The target was the tRNA threonylcarbamoyladenosine biosynthesis protein TsaE from the Parcubacteria group.

Target sequence: MKKIVVKTSKNIKDTKKIARFFVSKILKNKNKKALVVGLSGELGTGKTVFVRAVGGLLGIKRNINSPTFVIIKKYPMKNKYKYFFHLDAYRLKNEHELLQLGWREIVENKEHLVFIEWPENVVKIIPRNSHSIRISYSKKRYRTFKIQHNRRA

Starting minibinder sequence: MIEWITPDELIEILKEVLEEDADIEIFLDDKNELEIEFNGKEYKIKPSDLKEDSDEETPFKTNDGEVYFLKKGDVKAKIAIDKDGDVEITISQ

In silico complex, binder last:
Amino acid sequence: MKKIVVKTSKNIKDTKKIARFFVSKILKNKNKKALVVGLSGELGTGKTVFVRAVGGLLGIKRNINSPTFVIIKKYPMKNKYKYFFHLDAYRLKNEHELLQLGWREIVENKEHLVFIEWPENVVKIIPRNSHSIRISYSKKRYRTFKIQHNRRA
Amino acid sequence: MIEWITPDELIEILKEVLEEDADIEIFLDDKNELEIEFNGKEYKIKPSDLKEDSDEETPFKTNDGEVYFLKKGDVKAKIAIDKDGDVEITISQ
Repeated sequence: MKKIVVKTSKNIKDTKKIARFFVSKILKNKNKKALVVGLSGELGTGKTVFVRAVGGLLGIKRNINSPTFVIIKKYPMKNKYKYFFHLDAYRLKNEHELLQLGWREIVENKEHLVFIEWPENVVKIIPRNSHSIRISYSKKRYRTFKIQHNRRA
Repeated sequence: MIEWITPDELIEILKEVLEEDADIEIFLDDKNELEIEFNGKEYKIKPSDLKEDSDEETPFKTNDGEVYFLKKGDVKAKIAIDKDGDVEITISQ
């Protein structure tokens, strides 16, 4: 069964509401491996803003900044997910570069929550049961979040 | 150019969003009309038209607003409009 949820955000308050919805969903999720979330959308659509909102709800007090230059940032947490990984594949040329950074070890651990920006640059190694969030931006200053989860694909 | 659509035409758009992983933008405008942007085209539908075409699934009011259900074949859609005018669509097959 295929399911998509579409939500519109008119401002940062709405984006935080969408983050709350998503966090409640993933905290209830039962998984044998890392929970992986691919964030796609053009530059300036608010991918990192959304990650910050999620991180705040999960108790991460450090400022969450885009890891574009360092590729991967790891944040300890005190919930069912012991570590939050924030990845940005914008500068990666292919999947091999991410594999060399320890991607397999990251995604095999059920205590890991992984948010990866620009997942289309490494599509071949994104787990088949991952969550996808696409953020699009209209001329009317609104953002649309398209959220889906493929299970047992 | 904005084109007015029926509930049947809306569910066809939502089916393409689900099946083709297409992008869609939808919001409630200042006239309480649903405005949709899909494939570079703009569409409109009145929420009252959703009530008239949902004889099989009765719209109902929640604490947060109104919910409408659309169905065509195996495709189902739930459209929720809360009291603040925020729109959420759930599309499934």

All structures and binding outcomes described here were computed, not measured.

The first mutant of the binder was Glu56Tyr/Asp86Phe/Ile89Val. Asp86, in strand 7, had formed salt bridges with target Lys10 and Lys17 but lay near the like charge of target Asp14. Ile89 had paired backbone to backbone with target Val6, and loop residue Glu56 had no stable contact. Predicted binding was improved, and this mutant became the incumbent, the best design so far. Phe86 lay against target Lys7, Asp14, Lys17 and Ile18, Val89 kept the pairing, and Tyr56 stayed unengaged. The ring probably helped by removing a repulsion and covering nonpolar surface, although the substitutions were not separated.

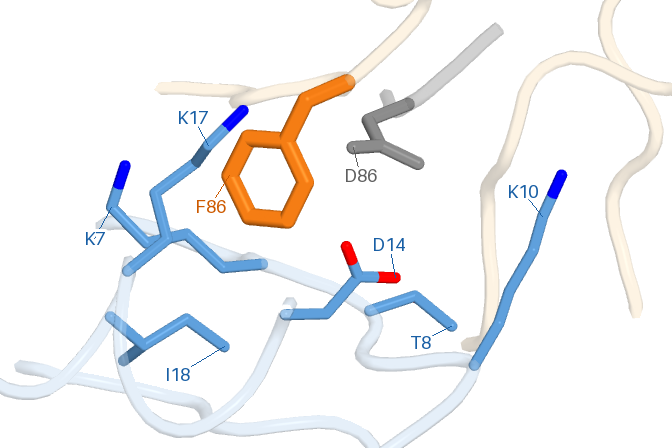
Asp86Phe is shown with target Lys7, Asp14, Lys17 and Ile18, with the old side chain in gray, the new one in orange and target residues in blue. In every panel, a dashed line is a polar contact in that particular model; the discussion ignores those that don't recur across predictions.

Glu19Asp/Asp23Glu/Ile91Leu altered helix 1, the following loop and strand 7. Glu19 had grazed target Lys2, Asp23 had formed a salt bridge with target Arg134, and Ile91 had paired with the backbone of target Ile4. The mutant scored below the incumbent. Glu23 rested on target Ser136 instead, and Leu91 kept the pairing. Target Lys146 gained backbone hydrogen bonds with binder residues 17, 19 and 20 but lost its links to binder Asp21. The forfeited salt bridges may have outweighed the new bonds.

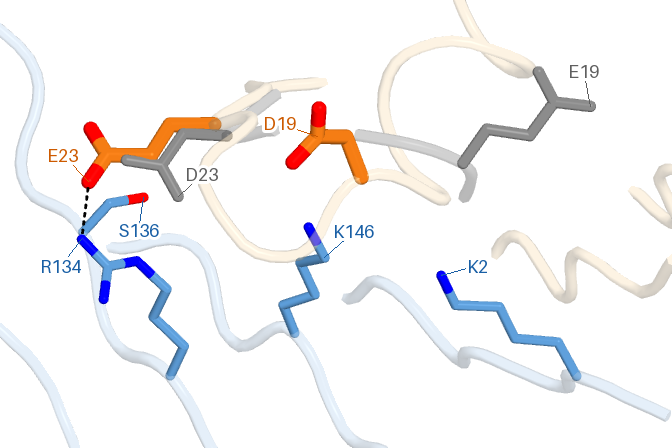
Asp23Glu and Glu19Asp are shown with target Lys2, Arg134, Ser136 and Lys146.

In Leu18Trp/Asp21Gln/Phe86Gln, helix residue Leu18 had covered target Lys2, Lys3 and Ile4, loop residue Asp21 had formed a salt bridge with target Lys146, and Phe86 had occupied the patch around target Ile18. The combination was computed to be unfavorable. Trp18 extended to target Met1 but lacked the backbone hydrogen bond from position 18 to Lys2, and binder Gln93 also lost its pairing there. Gln21 traded the salt bridge for a hydrogen bond to target Gln148, while Gln86 reached only target Asp14. Any of these losses could have contributed.

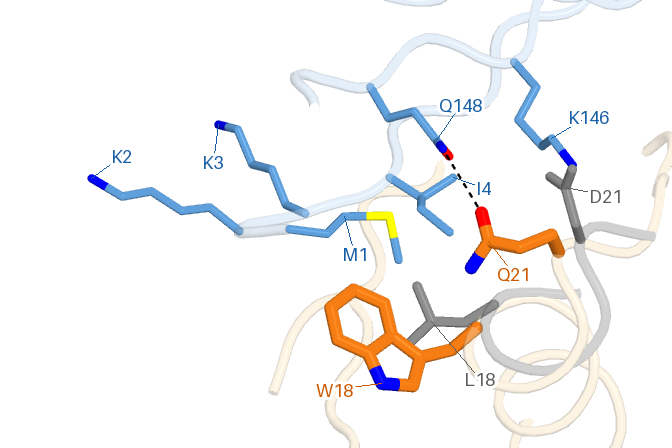
Leu18Trp and Asp21Gln are shown with target Met1, Lys2, Lys3, Ile4, Lys146 and Gln148.

Gln93Leu changed the binder's C-terminal residue, which had paired with the backbone of target Lys2. It came out behind in the prediction. Leu93 retained that pairing, so the contacts did not explain the result. A polar side chain may simply suit this strand end better.

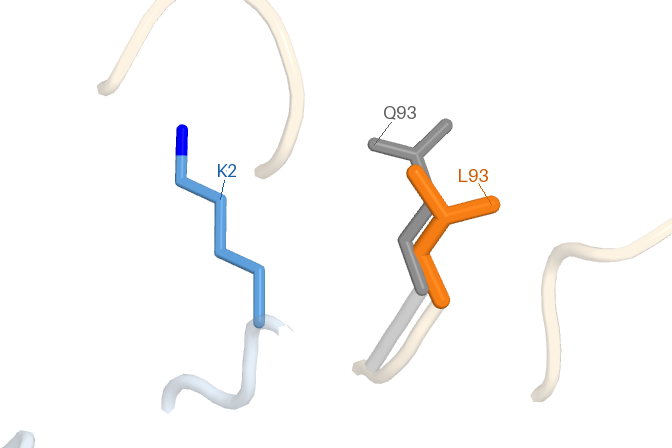
Gln93Leu is shown with target Lys2.

Glu88Ser replaced a strand 7 residue that had lain against target Val5 and Lys7 and formed a salt bridge with the latter. This mutant was superior by the score and became the incumbent. Ser88 still touched Lys7, now with a hydrogen bond. The contacts offered no clear reason for the gain, though a short side chain may fit more easily here and has less flexibility to lose on binding.

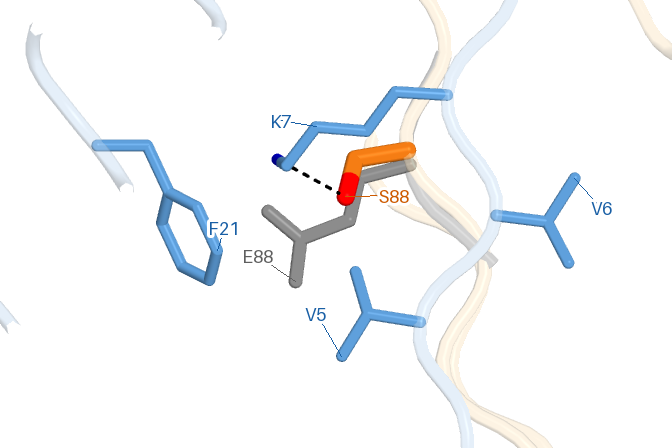
Glu88Ser is shown with target Val5, Val6, Lys7 and Phe21.

Phe27Tyr added a hydroxyl to a strand 1 ring that had nestled among target Thr8, Lys10, Lys140 and Tyr142. Predicted binding was essentially unchanged, and the substitution was not kept. Tyr27 preserved most of the packing and hydrogen-bonded to Lys140, suggesting that the shared ring mattered more than an extra bond competing with water.

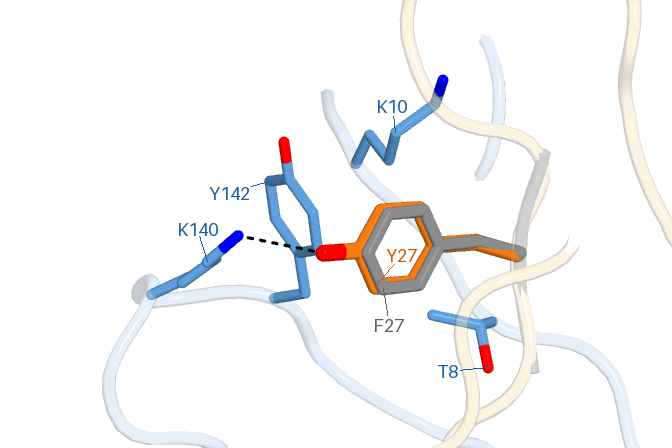
Phe27Tyr is shown with target Thr8, Lys10, Lys140 and Tyr142.

Val17Met/Asp84Thr/Ile91Met followed. Helix residue Val17 had only brushed the target, loop residue Asp84 had formed a salt bridge with target Lys17, and Ile91 had both paired with and leaned on target Ile4. The mutant was inferior by the score. Met17 remained peripheral, Thr84 offered Lys17 an uncharged hydrogen bond, and Met91 kept only the backbone pairing. Binder Leu18 and Ser92 also lost contact with target Lys3. Looser packing along this strand and the missing charge were both plausible causes.

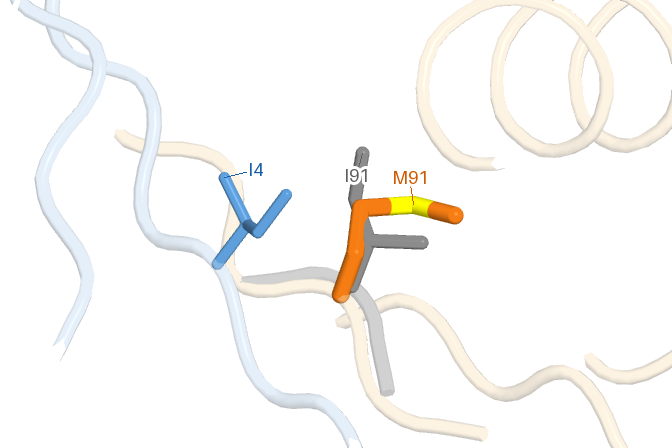
Ile91Met is shown with target Ile4.

Glu35Gln neutralized a strand 2 residue that had formed a salt bridge with target Lys140. It scored about level with the incumbent, which was retained. Gln35 made only marginal contact with Lys140, so the ion pair had apparently contributed little, as is common for a mobile loop lysine.

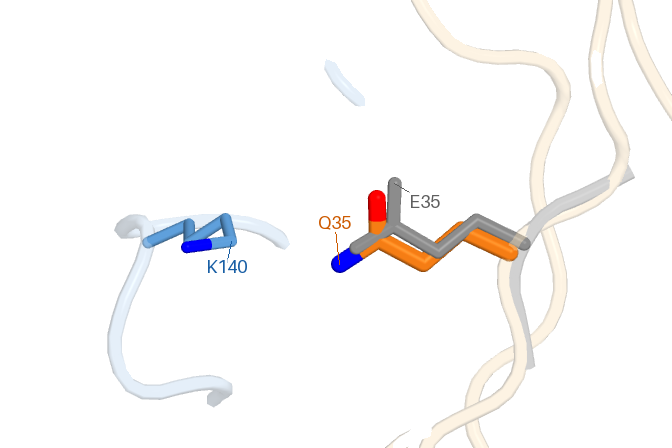
Glu35Gln is shown with target Lys140.

Ser92Phe enlarged a strand 7 residue that had rested against target Lys3. The change was computed to be roughly neutral and was not adopted. Phe92 touched the same lysine and found no further partner, which probably left much of the ring unused.

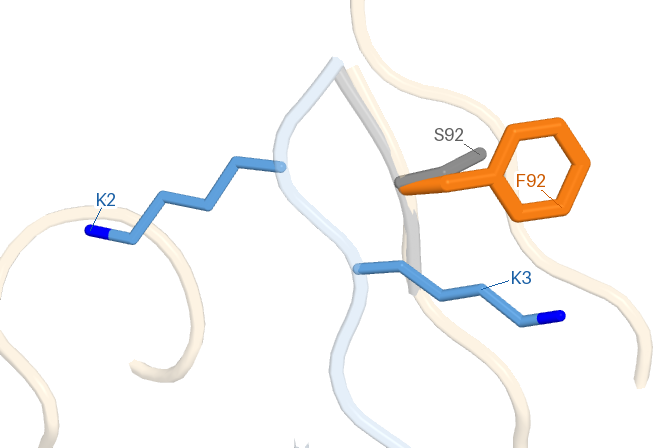
Ser92Phe is shown with target Lys2 and Lys3.

Asp82Gln removed a strand 6 carboxylate that had formed a salt bridge with target Lys17. Neither design came out clearly ahead in the prediction, and Asp82 stayed. Gln82 hydrogen-bonded to the same lysine. A neutral partner seemed sufficient, perhaps because binder Asp84 still supplied a nearby charge.

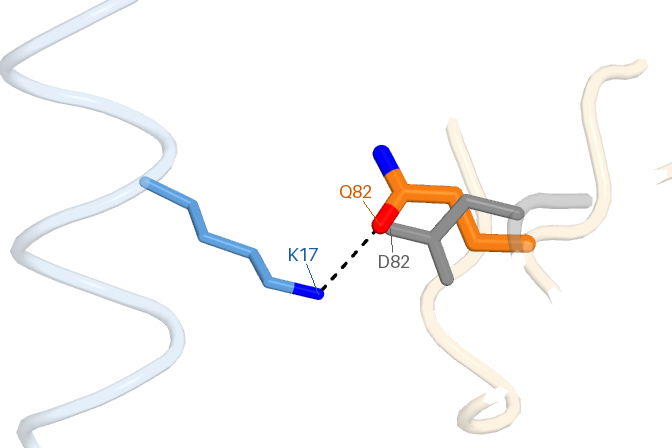
Asp82Gln is shown with target Lys17.

In Glu19Gln/Asp82Asn/Ile91Val, the original residues had respectively grazed target Lys2, bridged to target Lys17, and paired with and leaned on target Ile4. Predicted binding was greatly reduced. Gln19 and Val91 kept their predecessors' contacts, but Asn82 had no lasting partner, and binder Phe86 lost contact with Lys17. Since glutamine had been tolerated at position 82, the shorter amide may have failed to reach the lysine and hold it beside the ring. A cost from the smaller Val91 could not be excluded.

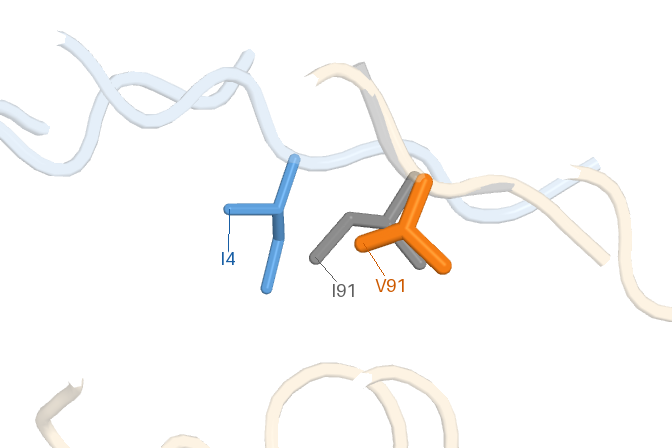
Ile91Val is shown with target Ile4.

Phe86Asn/Ser88His/Val89Leu lay entirely within strand 7. Phe86 had covered target Lys7, Asp14, Lys17 and Ile18, Ser88 had hydrogen-bonded to Lys7, and Val89 had paired with target Val6. The mutant came out behind in the prediction. Asn86 hydrogen-bonded to target Thr8 and Asp14 but left Lys17 and Ile18. His88 and Leu89 kept the earlier bonds, and Leu89 now pressed on Val6, which binder Ile24 no longer touched. Binder Glu25 also lost packing. New polar bonds apparently did not compensate for these losses.

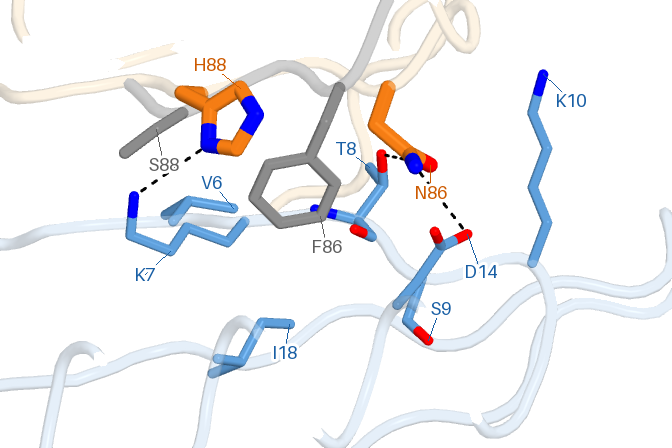
Phe86Asn and Ser88His are shown with target Val6, Lys7, Thr8, Lys10, Asp14 and Ile18.

Phe86Ile changed only the ring that had spanned target Lys7, Asp14, Lys17 and Ile18. Predicted binding was reduced. Ile86 touched Asp14 and Lys17 but missed Lys7 and Ile18, although binder Val87 gained backbone pairing with target Thr8. This single substitution suggested that hydrophobicity was not enough, and that the site needed the reach and flat face of phenylalanine.

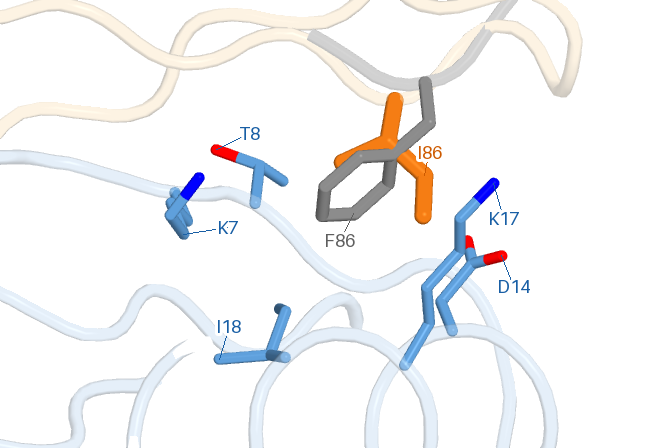
Phe86Ile is shown with target Lys7, Thr8, Asp14, Lys17 and Ile18.

Glu19Gln/Glu42Tyr/Val89Ala involved two residues that had only skimmed the target, Glu19 at Lys2 and strand 3 residue Glu42 at Lys139, along with Val89, the backbone partner of target Val6. The mutant scored about the same as the incumbent and was set aside. Gln19 and Tyr42 remained marginal, and Ala89 kept the pairing. Binder Ile24 gained a backbone hydrogen bond to target Thr144, while binder Glu25 and Glu35 lost polar links to target Ser138 and Lys140. Position 89 appeared to act mainly through its backbone.

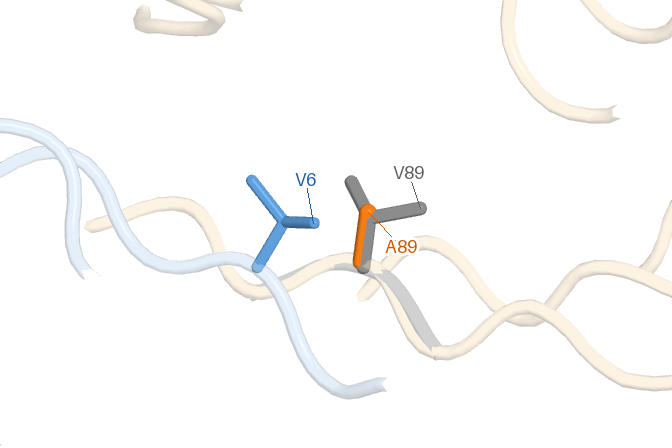
Val89Ala is shown with target Val6.

In Ala22Val/Phe86Tyr/Thr90Ser, loop residue Ala22 had made a backbone hydrogen bond to target Lys146, Phe86 had filled the patch around target Ile18, and strand 7 residue Thr90 had lain against target Lys3 and Val5. The combination was computed to be strongly unfavorable. Val22 kept its bond, but binder Asp21 lost its backbone bond to Lys146. Tyr86 no longer touched Ile18, and Ser90 made only glancing contacts. A hydroxyl may be unwelcome near Ile18 and the threonine methyl may have been missed, but neither effect was isolated.

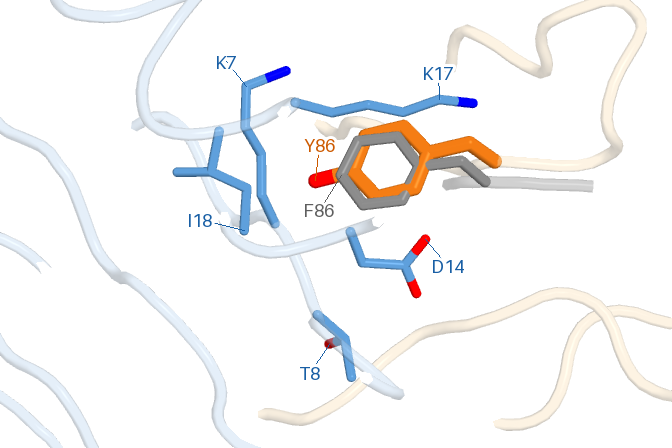
Phe86Tyr is shown with target Lys7, Thr8, Asp14, Lys17 and Ile18.

Thr90Tyr put a ring in place of the side chain lying on target Lys3 and Val5. Predicted binding was about the same, so Thr90 was retained. Tyr90 kept Val5, gave up Lys3, reached target Phe21 and hydrogen-bonded to target Lys7. The gains and the loss seemed to balance.

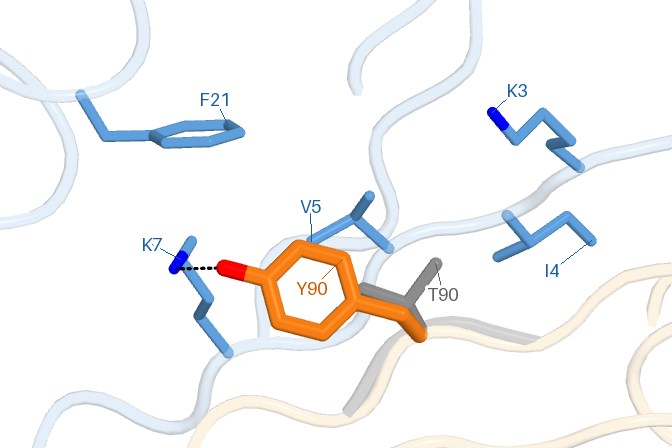
Thr90Tyr is shown with target Lys3, Val5, Lys7 and Phe21.

Glu37Asp shortened a strand 2 residue that had lightly touched target Ser138 and Lys139. The mutant was about equal by the score and was not carried forward. Asp37 merely brushed Lys139, consistent with a peripheral position where either acid would serve.

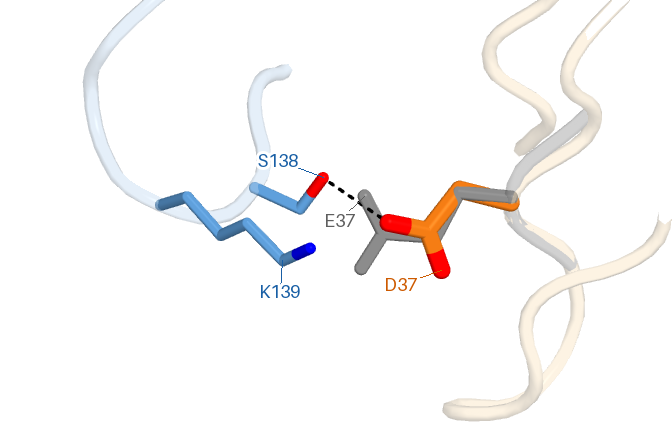
Glu37Asp is shown with target Ser138 and Lys139.

Ile24Tyr replaced a loop residue that had packed against target Val6. It scored far below the incumbent. Tyr24 still touched Val6, but binder Leu18 lost contact with target Lys3, and binder Glu25 moved from target Thr8 and Tyr142 to rest on Ser138. The larger, more polar ring probably fitted poorly and displaced its neighbors.

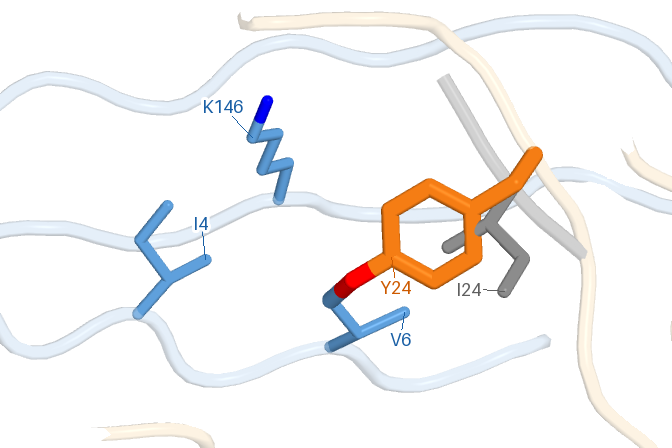
Ile24Tyr is shown with target Ile4, Val6 and Lys146.

The best design overall was therefore Glu56Tyr/Asp86Phe/Glu88Ser/Ile89Val. It scored far above the starting binder, and its interface was predicted with confidence.

Final minibinder sequence: MIEWITPDELIEILKEVLEEDADIEIFLDDKNELEIEFNGKEYKIKPSDLKEDSDYETPFKTNDGEVYFLKKGDVKAKIAIDKDGFVSVTISQ

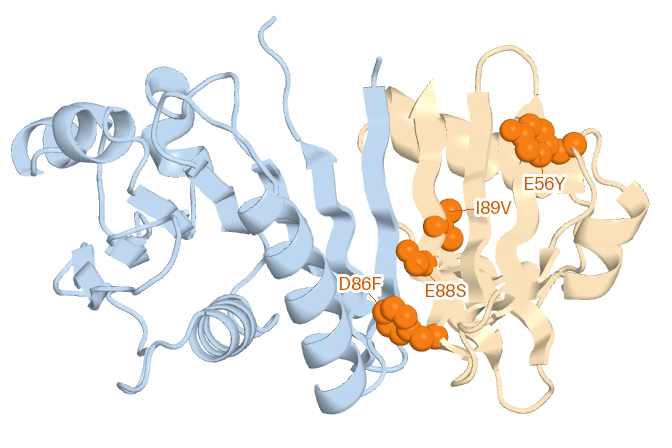
The whole final complex is shown with the target in pale blue, the binder in pale orange and the side chains that differ from the start as orange spheres.

The predictions favored a binder that paired strand 7 with the target's N-terminal strand, through the backbones of binder residues 89, 91 and 93 against target Val6, Ile4 and Lys2. The clearest side-chain preferences were phenylalanine at binder position 86, reaching target Ile18, serine over glutamate at 88, isoleucine over tyrosine at 24, and glutamine over leucine at 93. Every mutant that replaced binder Ile91 fell behind, although each carried other substitutions.

Around this core, the favored design placed Leu18 over target Lys2 to Ile4 and an aromatic ring at position 27 beside target Tyr142. It also set Asp21 and Asp23 against target Lys146 and Arg134, and offered target Lys17 acidic or hydrogen-bonding partners at positions 82 and 84. Binder positions 35, 37, 90 and 92 tolerated the single substitutions tried without gaining from them. The predictions argued against a bulky ring at 24, against smaller or polar residues at 86, and against assuming that a salt bridge is always the best use of a target lysine.